Student: The target is phosphopantetheine adenylyltransferase from Acetobacteraceae: MQTDVSPNDERVGFYPGTFDPFTLGHLDIARRALSLVDRLVIGVSLNPGKAPRLPVAERCEAIAETFARENISRVQVASFNTLMVDAARAHGAQFVIRGLRSESDLTSEMPMAAINRRLAPELETVFLTAREEHRLIASSLVRELLVYGGDIRPYVPENIARRLLSNPAEKPT

The starting binder is: SIEEIIKALEKELKFLYRLERKIEKQIAKIEDEDSEEYFYLTQFLKSVKALIPLVEEELEEAKEEAQ

Computed backbone of the complex, before any changes:
């Protein structure tokens, strides 16, 4: 029995975040989302803060490179500067993918999912829980390690580690 | 009924106004504006702010329909 999905029945997921940087926790969530959808759009938000560690274009390139190195062709990377529901719509997504590392994450994410359903009733938010080994991984941890010269390689994809180490963080003043 | 719809929309608006204020308070407490928490809360606030006028319009339309 053939299980191919026609283009009109394609299940598309949208995975939004700042990804500054994209971590092994994010990679795990994205891989597992691909078991649920036919195509995944990783949406890279322009960082609302003043000092993004990598410009949005470099974040997008690094993420795309990560999946290319794994021979995964069902991932598209795009930046966005709008509401996440509008970005998801622009890419034809039916699902918004979010990761949960803690019960605290669930508490904040459930109300936002309800609001987003009201804004865009055609979009379904899907939560994927972090694996145990990734629950403490956060982009802020990686950024902090870079400031103090710590080893970031356990927390980010190899190609992203090389990009970050080639451009050492400057101490905030 | 249209009256039940009006009551539901009024309840929804009251909730949204309280939620907007709650999120604004939470954002004000965040020191690291490069954090994922700050990103989530600002996205959440933007979504609430986008929804409020839509629900206000729905309520106005429902009230006109009930006349």
């Amino acid at each position: 029995m053939q299980t191919d999905v026609s283009p009109n029945d394609e299940r598309v997921g949208f995975y939004p975040g700042t990804f500054d940087p994209f971590t092994l926790g994010h990679l795990d969530i994205a891989r597992r989302a691909l078991s649920l959808v036919d195509r995944l759009v990783i949406g890279v938000s322009l960082n609302p803060g003043k000092a993004p560690r990598l410009p949005v274009a470099e974040r997008c390139e690094a993420i795309a490179e990560t999946f290319a190195r794994e021979n995964i062709s069902r991932v598209q990377v795009a930046s966005f500067n709008t509401l996440m529901v509008d970005a998801a719509r622009a890419h034809g997504a039916q699902f918004v993918i979010r990761g949960l590392r803690s019960e605290s994450d669930l508490t904040s994410e459930m109300p936002m999912a309800a609001i987003n359903r009201r804004l865009a009733p055609e979009l379904e938010t899907v939560f994927l829980t972090a694996r145990e080994e990734h629950r403490l991984i956060a982009s802020s941890l990686v950024r902090e390690l870079l400031v103090y010269g710590g080893d970031i390689r356990p927390y980010v994809p190899e190609n992203i580690a090389r990009r970050l180490l080639s451009n050492p963080a400057e101490k905030p003043t | 009924s249209i009256e039940e719809i009006i009551k539901a929309l009024e309840k929804e608006l009251k909730f949204l106004y309280r939620l907007e204020r709650k999120i604004e308070k939470q954002i004000a407490k965040i020191e690291d504006e490069d954090s994922e928490e700050y990103f989530y809360l600002t996205q959440f606030l933007k979504s609430v702010k986008a929804l409020i006028p839509l629900v206000e319009e729905e309520l106005e339309e429902a009230k006109e329909e009930a006349q």

Tutor: All structures and outcomes here are computed predictions, with no laboratory measurement behind them.

Student: In p.Glu36Gln + p.Phe39Leu + p.Leu51His, Glu36 starts out salt-bridged to target Arg101, Phe39 against target Gly17, Thr18 and Ser45, and Leu51 against target Ile115, Arg118 and Leu119. Is the prediction stronger binding, weaker or unchanged?

Tutor: Much weaker, by prediction. The binder cannot be placed reliably, so the cause is unclear.

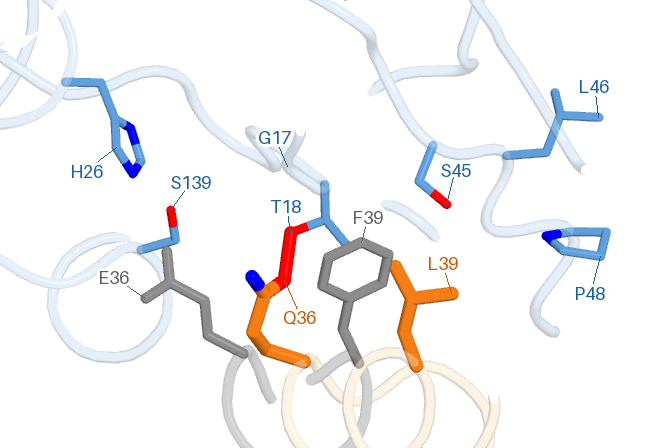
Binder p.Phe39Leu and p.Glu36Gln near target Gly17, Thr18 and His26, with old side chains gray, new ones orange and target residues blue. Throughout, dashed lines are the polar contacts of just the one model drawn; some don't hold up in repeat predictions, and the text doesn't count them.

Student: Is p.Glu33Asp + p.Ser47Asn + p.Val48Met predicted to outperform the start? Glu33 grazes target Asn47 and Gly49, Ser47 hydrogen-bonds to target Asn116, and Val48 meets target Ile115.

Tutor: No, it is predicted to underperform. Asp33 remains peripheral, Asn47 keeps the bond and adds packing, and Met48 still meets target Ile115, but binder Leu19 loses that residue. Larger side chains may crowd this patch.

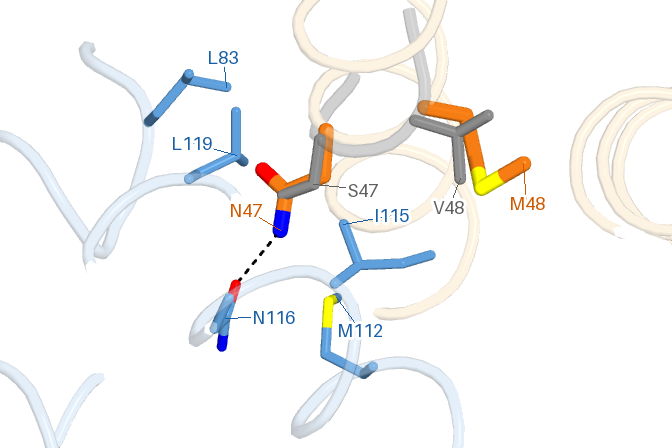
Binder p.Ser47Asn and p.Val48Met near target Ile115 and Asn116.

Student: Would p.Asp32Glu + p.Gln43Met + p.Val55Trp lose grip? Asp32 and Val55 brush target Arg143 and Arg118 respectively, while Gln43 hydrogen-bonds to the backbone of target Met84.

Tutor: Yes, its predicted grip loosens greatly. Glu32 has no lasting contact, and Met43 packs without the bond. Trp55 leans on target Arg118, which loses its salt bridge to binder Glu58. Either lost polar link could matter.

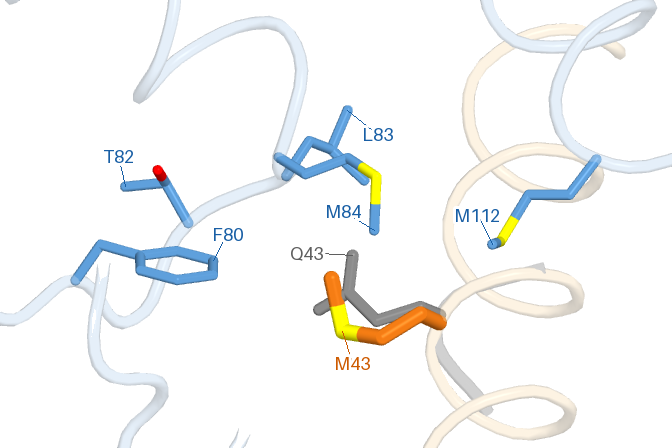
Binder p.Gln43Met near target Thr82 and Met84.

Student: Imagine p.Lys7Arg + p.Ser47Ala. Lys7 has no stable target contact, and Ser47 bonds to target Asn116. How would affinity compare?

Tutor: Predicted affinity is higher, making this the best design so far. Arg7 stays off the interface, while Ala47 lightly touches target Leu83, Ile115, Asn116 and Leu119. A small methyl group plausibly suits this largely hydrophobic spot, though neither mutation is tested alone.

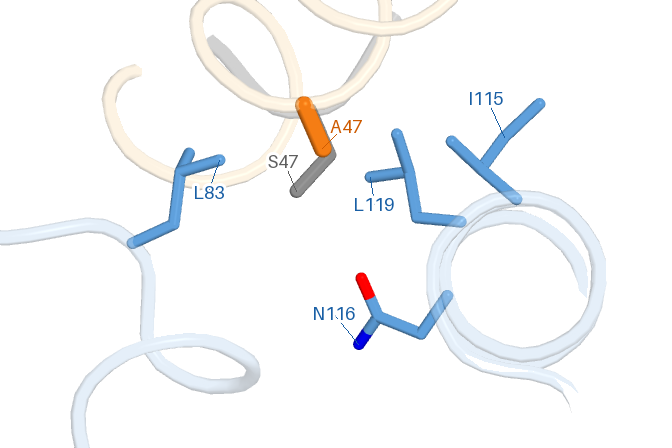
Binder p.Ser47Ala near target Leu83, Ile115, Asn116 and Leu119.

Student: In that design, Asp34 hydrogen-bonds to the target backbone at Lys50 and Ala51, and Gln43 at Thr82 and Met84. Is p.Asp34Val + p.Gln43Phe stronger, weaker or unchanged?

Tutor: Weaker, in the prediction. Val34 contacts target Ala51 and Arg143, and Phe43 meets target Ser45, Phe80 and Met84. Neither side chain can supply those hydrogen bonds, and packing apparently doesn't compensate.

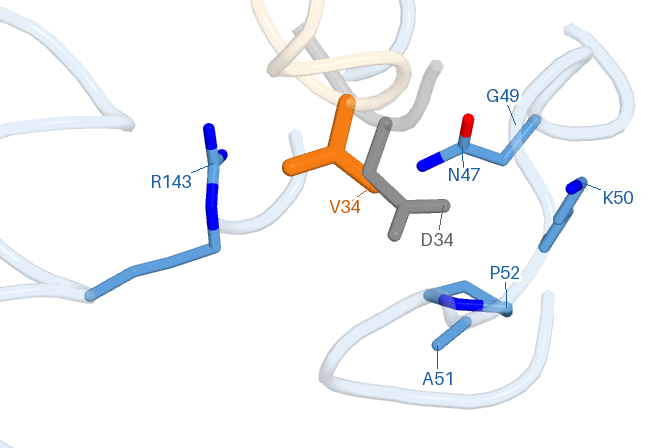
Binder p.Asp34Val near target Lys50, Ala51 and Arg143.

Student: Does p.Leu19Tyr + p.Asp32Asn + p.Tyr40Asp outperform the best design so far? Leu19 touches target Ile115, Asp32 pairs with target Arg143, and Tyr40 lies against target Ser108, Glu109 and Met112.

Tutor: No, predicted performance is on par, so it isn't kept. Tyr19 bonds to the backbone of target Ser108, but Asn32 gives up the salt bridge. Asp40 pairs with target Arg98 while sitting near the like-charged Glu109. Gains and losses may cancel.

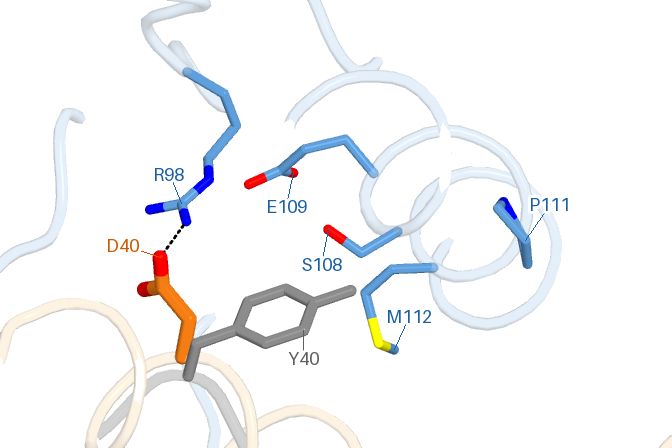
Binder p.Tyr40Asp near target Arg98 and Glu109.

Student: Would p.Phe44His + p.Glu58Gln loosen the hold? Phe44 covers target Pro111, Met112 and Ile115, and Glu58 pairs with target Arg118.

Tutor: No, the modelled hold stays about the same, and the variant is set aside. His44 retains target Pro111 and Met112, and Gln58 hydrogen-bonds to target Arg118. A neutral partner of glutamate's length seems sufficient.

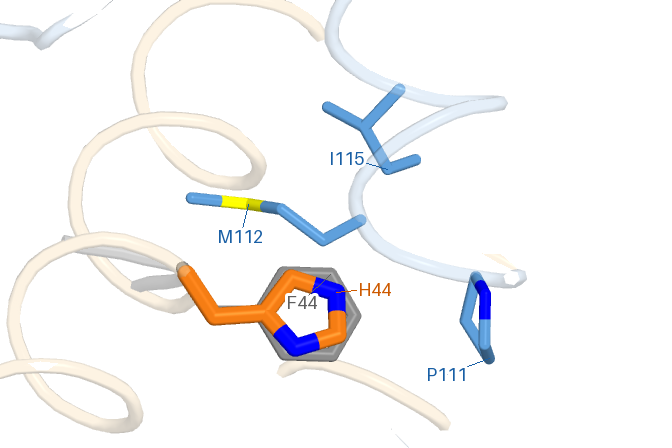
Binder p.Phe44His near target Pro111, Met112 and Ile115.

Student: Picture p.Phe39Leu + p.Glu58Lys. Phe39 now nestles among target Gly17, Thr18, Ser45, Phe80 and Met84, and Glu58 has its salt bridge. What happens to affinity?

Tutor: It is predicted to be far lower. Leu39 touches only target Thr18 and Pro48, Lys58 disengages, and binder Gln43 loses its backbone bonds. Leucine probably underfills the ring's site, and lysine may be repelled by target Arg118.

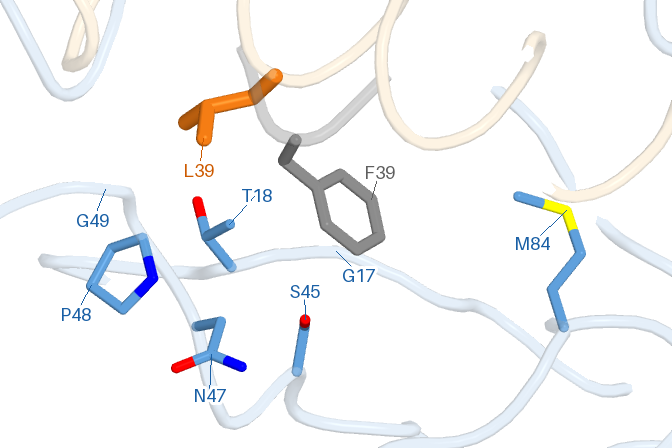
Binder p.Phe39Leu near target Gly17, Thr18, Ser45 and Met84.

Student: Stronger, weaker or unchanged for p.Leu19Val + p.Phe44Leu + p.Val48Thr? All three original residues touch target Ile115, with Phe44 also on Pro111 and Met112.

Tutor: Predicted stronger, and it becomes the best design so far. Val19 barely reaches the target, Leu44 rests on target Ser108, Pro111 and Met112, and Thr48 keeps target Ile115, now joined by binder Leu16. Less bulk may let the helices settle closer.

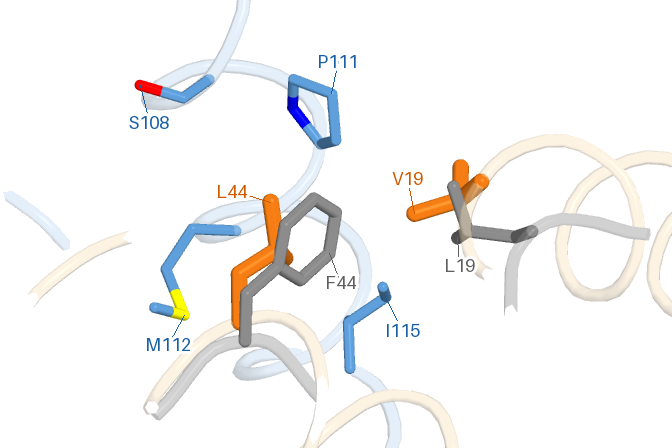
Binder p.Phe44Leu and p.Leu19Val near target Pro111, Met112 and Ile115.

Student: Does p.Asp32Ser + p.Tyr40Arg + p.Ala47Tyr beat that? Asp32 pairs with target Arg143, Tyr40 spans target Met84, Arg98, Ser108, Glu109 and Met112, and Ala47 skims the patch around target Leu83.

Tutor: No, it is predicted to fall far short, with no trustworthy binding arrangement. Arg40 might repel target Arg98, or Tyr47 might not fit.

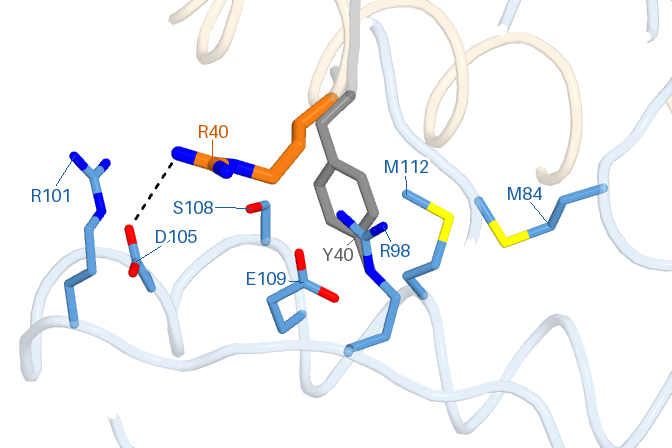
Binder p.Tyr40Arg near target Arg98 and Glu109.

Student: Would p.Glu12Thr + p.Ala47Val lose grip? Glu12 forms a salt bridge with target Arg118, and Ala47 makes only light contacts.

Tutor: Yes, the predicted loss is large. Thr12 hardly reaches target Arg118. Val47 presses on target Leu83, Ile115 and Leu119, and binder Gln43 loses its bond to target Thr82. Both the missing charge and crowding are plausible causes.

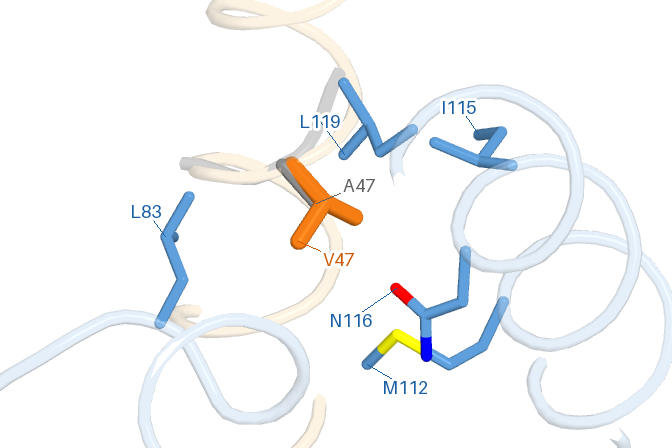
Binder p.Ala47Val near target Leu83, Ile115 and Leu119.

Student: Suppose the only differences are p.Leu44Ile + p.Glu58Asp, where Leu44 meets target Ser108, Pro111 and Met112, and Glu58 pairs with target Arg118. How does affinity compare?

Tutor: Computed affinity is far lower. Asp58 keeps the salt bridge, but Ile44 loses target Pro111 and binder Thr48 loses target Ile115. Altered branching and shorter reach may shift the helix, though these modest contact changes hardly explain the drop's size.

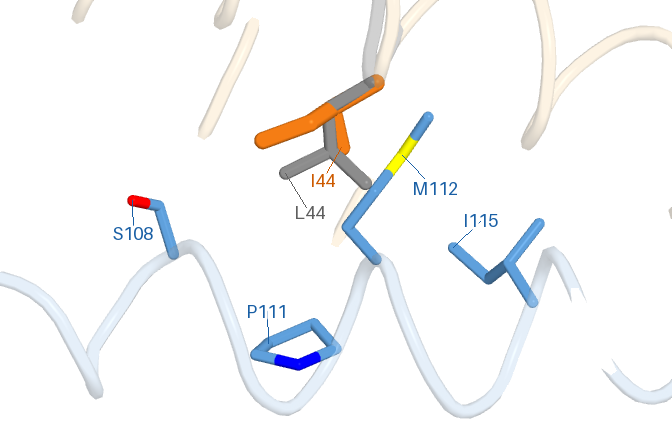
Binder p.Leu44Ile near target Ser108, Pro111 and Met112.

Student: Ser35 brushes target Arg143, Glu36 hydrogen-bonds to target His26, and Tyr38 rests on target Pro48. Is p.Ser35Asp + p.Glu36Ser + p.Tyr38Arg stronger, weaker or unchanged?

Tutor: The prediction is weaker. All three replacements only graze the target, and binder Asp32 and Asp34 lose their salt bridge and bonds to the target backbone, respectively. The loop's polar network seems disturbed.

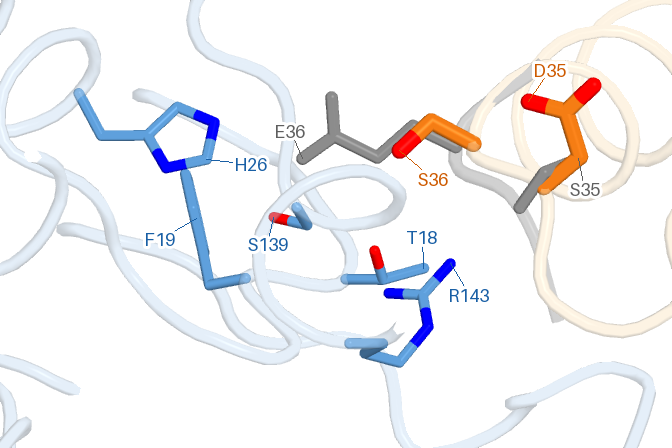
Binder p.Glu36Ser and p.Ser35Asp near target Thr18, His26 and Arg143.

Student: Does p.Glu36Asp + p.Leu54Phe + p.Glu58Asp outperform the best design so far? The glutamates engage target His26 and Arg118, and Leu54 skims target Leu119.

Tutor: No, it underperforms badly in the prediction. Asp36 bonds to target Thr18 instead, while Phe54 and Asp58 make no lasting contact. Keeping the charge may not be enough when the side chain shortens.

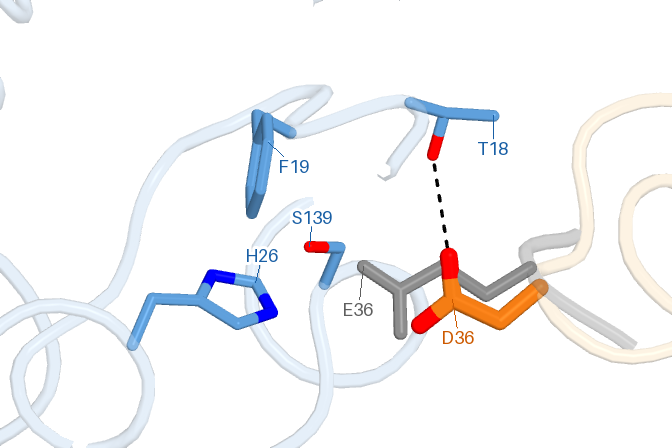
Binder p.Glu36Asp near target Thr18 and His26.

Student: Would p.Lys22Trp + p.Ile23Ala + p.Tyr40Thr lose grip? Lys22 and Ile23 have no stable target contacts, while Tyr40 packs broadly and hydrogen-bonds to target Glu109.

Tutor: No, its predicted grip tightens, giving a new best design so far. Trp22 lies on target Thr107 and Ser108, Ala23 stays clear, and Thr40 hydrogen-bonds to target Arg98. Binder Phe39 also gains target Pro16. The added ring and the compact polar residue could both contribute.

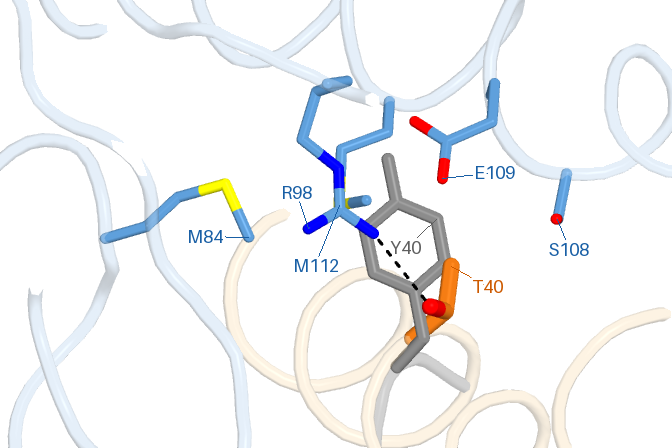
Binder p.Tyr40Thr near target Arg98 and Glu109.

Student: Imagine p.Leu51Arg + p.Val55Gln on that design. Leu51 covers target Ile115, Arg118 and Leu119, and Val55 grazes that arginine. How does affinity compare?

Tutor: Expected affinity is lower. Arg51 loses target Ile115, and Gln55 makes no lasting contact. A positive charge probably suits this hydrophobic patch beside target Arg118 poorly.

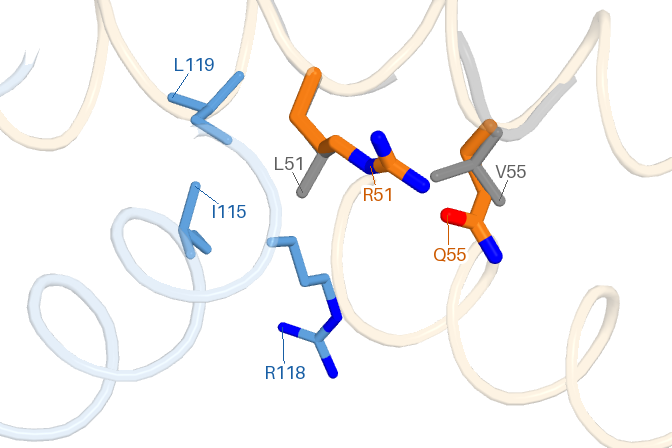
Binder p.Leu51Arg and p.Val55Gln near target Ile115, Arg118 and Leu119.

Student: Stronger, weaker or unchanged for p.Ala50Leu + p.Leu54Gly? Both original residues brush target Leu119, and Ala50 also brushes Leu83.

Tutor: Weaker, as modelled. Leu50 gains no firmer contact, Gly54 loses touch, and binder Phe39 loses target Pro16. The contacts explain little, though glycine may destabilize the helix.

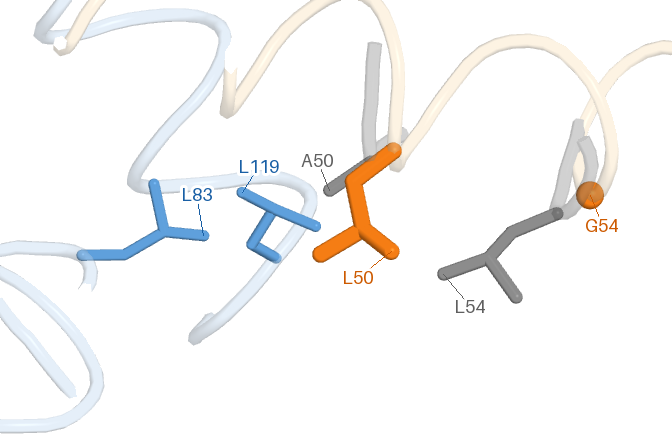
Binder p.Ala50Leu and p.Leu54Gly near target Leu83 and Leu119.

Student: Does p.Leu16Gln + p.Glu58Asn outperform the best design so far? Leu16 sits on target Ile115, and Glu58 pairs with target Arg118.

Tutor: No, it is predicted to do far worse. Gln16 still touches target Ile115, but Asn58 disengages and binder Phe15 loses target Pro111. Asparagine is probably too short, and glutamine may be too polar for its spot.

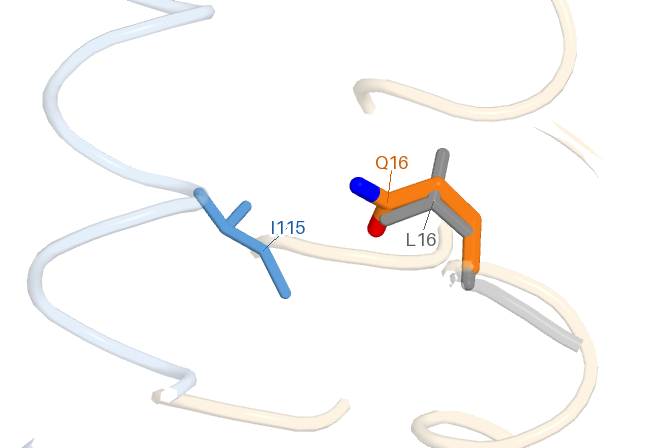
Binder p.Leu16Gln near target Ile115.

Student: Which design is best overall?

Tutor: The one carrying p.Lys7Arg + p.Leu19Val + p.Lys22Trp + p.Ile23Ala + p.Tyr40Thr + p.Phe44Leu + p.Ser47Ala + p.Val48Thr. It is predicted to bind far better than the start, with a confidently modelled interface.

Its sequence is: SIEEIIRALEKELKFLYRVERWAEKQIAKIEDEDSEEYFTLTQLLKATKALIPLVEEELEEAKEEAQ

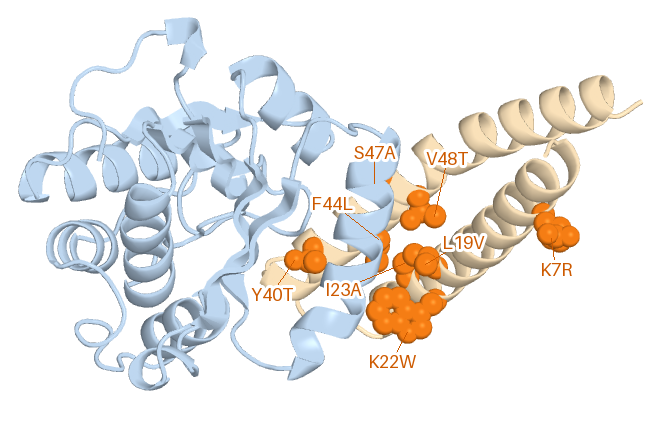
The final complex, with the target pale blue, the binder pale orange and side chains differing from the start as orange spheres.

Student: What does this target want from a binder?

Tutor: The predictions favor an aromatic ring at binder position 39, near target Gly17, Phe80 and Met84, with Gln43 bonding to the target backbone nearby. Along the target helix from Thr107 to Leu119, they favor hydrophobic packing from binder Phe15, Leu16, Trp22, Leu44 and Leu51, with compact residues at 19, 47 and 48.

They also favor polar anchors: binder Glu12 and Glu58 for target Arg118, Asp32 for target Arg143, Asp34 for target Asn47, Glu36 for target His26, and Thr40 for target Arg98.

They disfavor anything larger than alanine at binder position 47, nonpolar replacements at 43, shortening at 36 or 58, and positive charges at 40, 51 or 58. Since the mutations always come in groups, each preference remains an inference.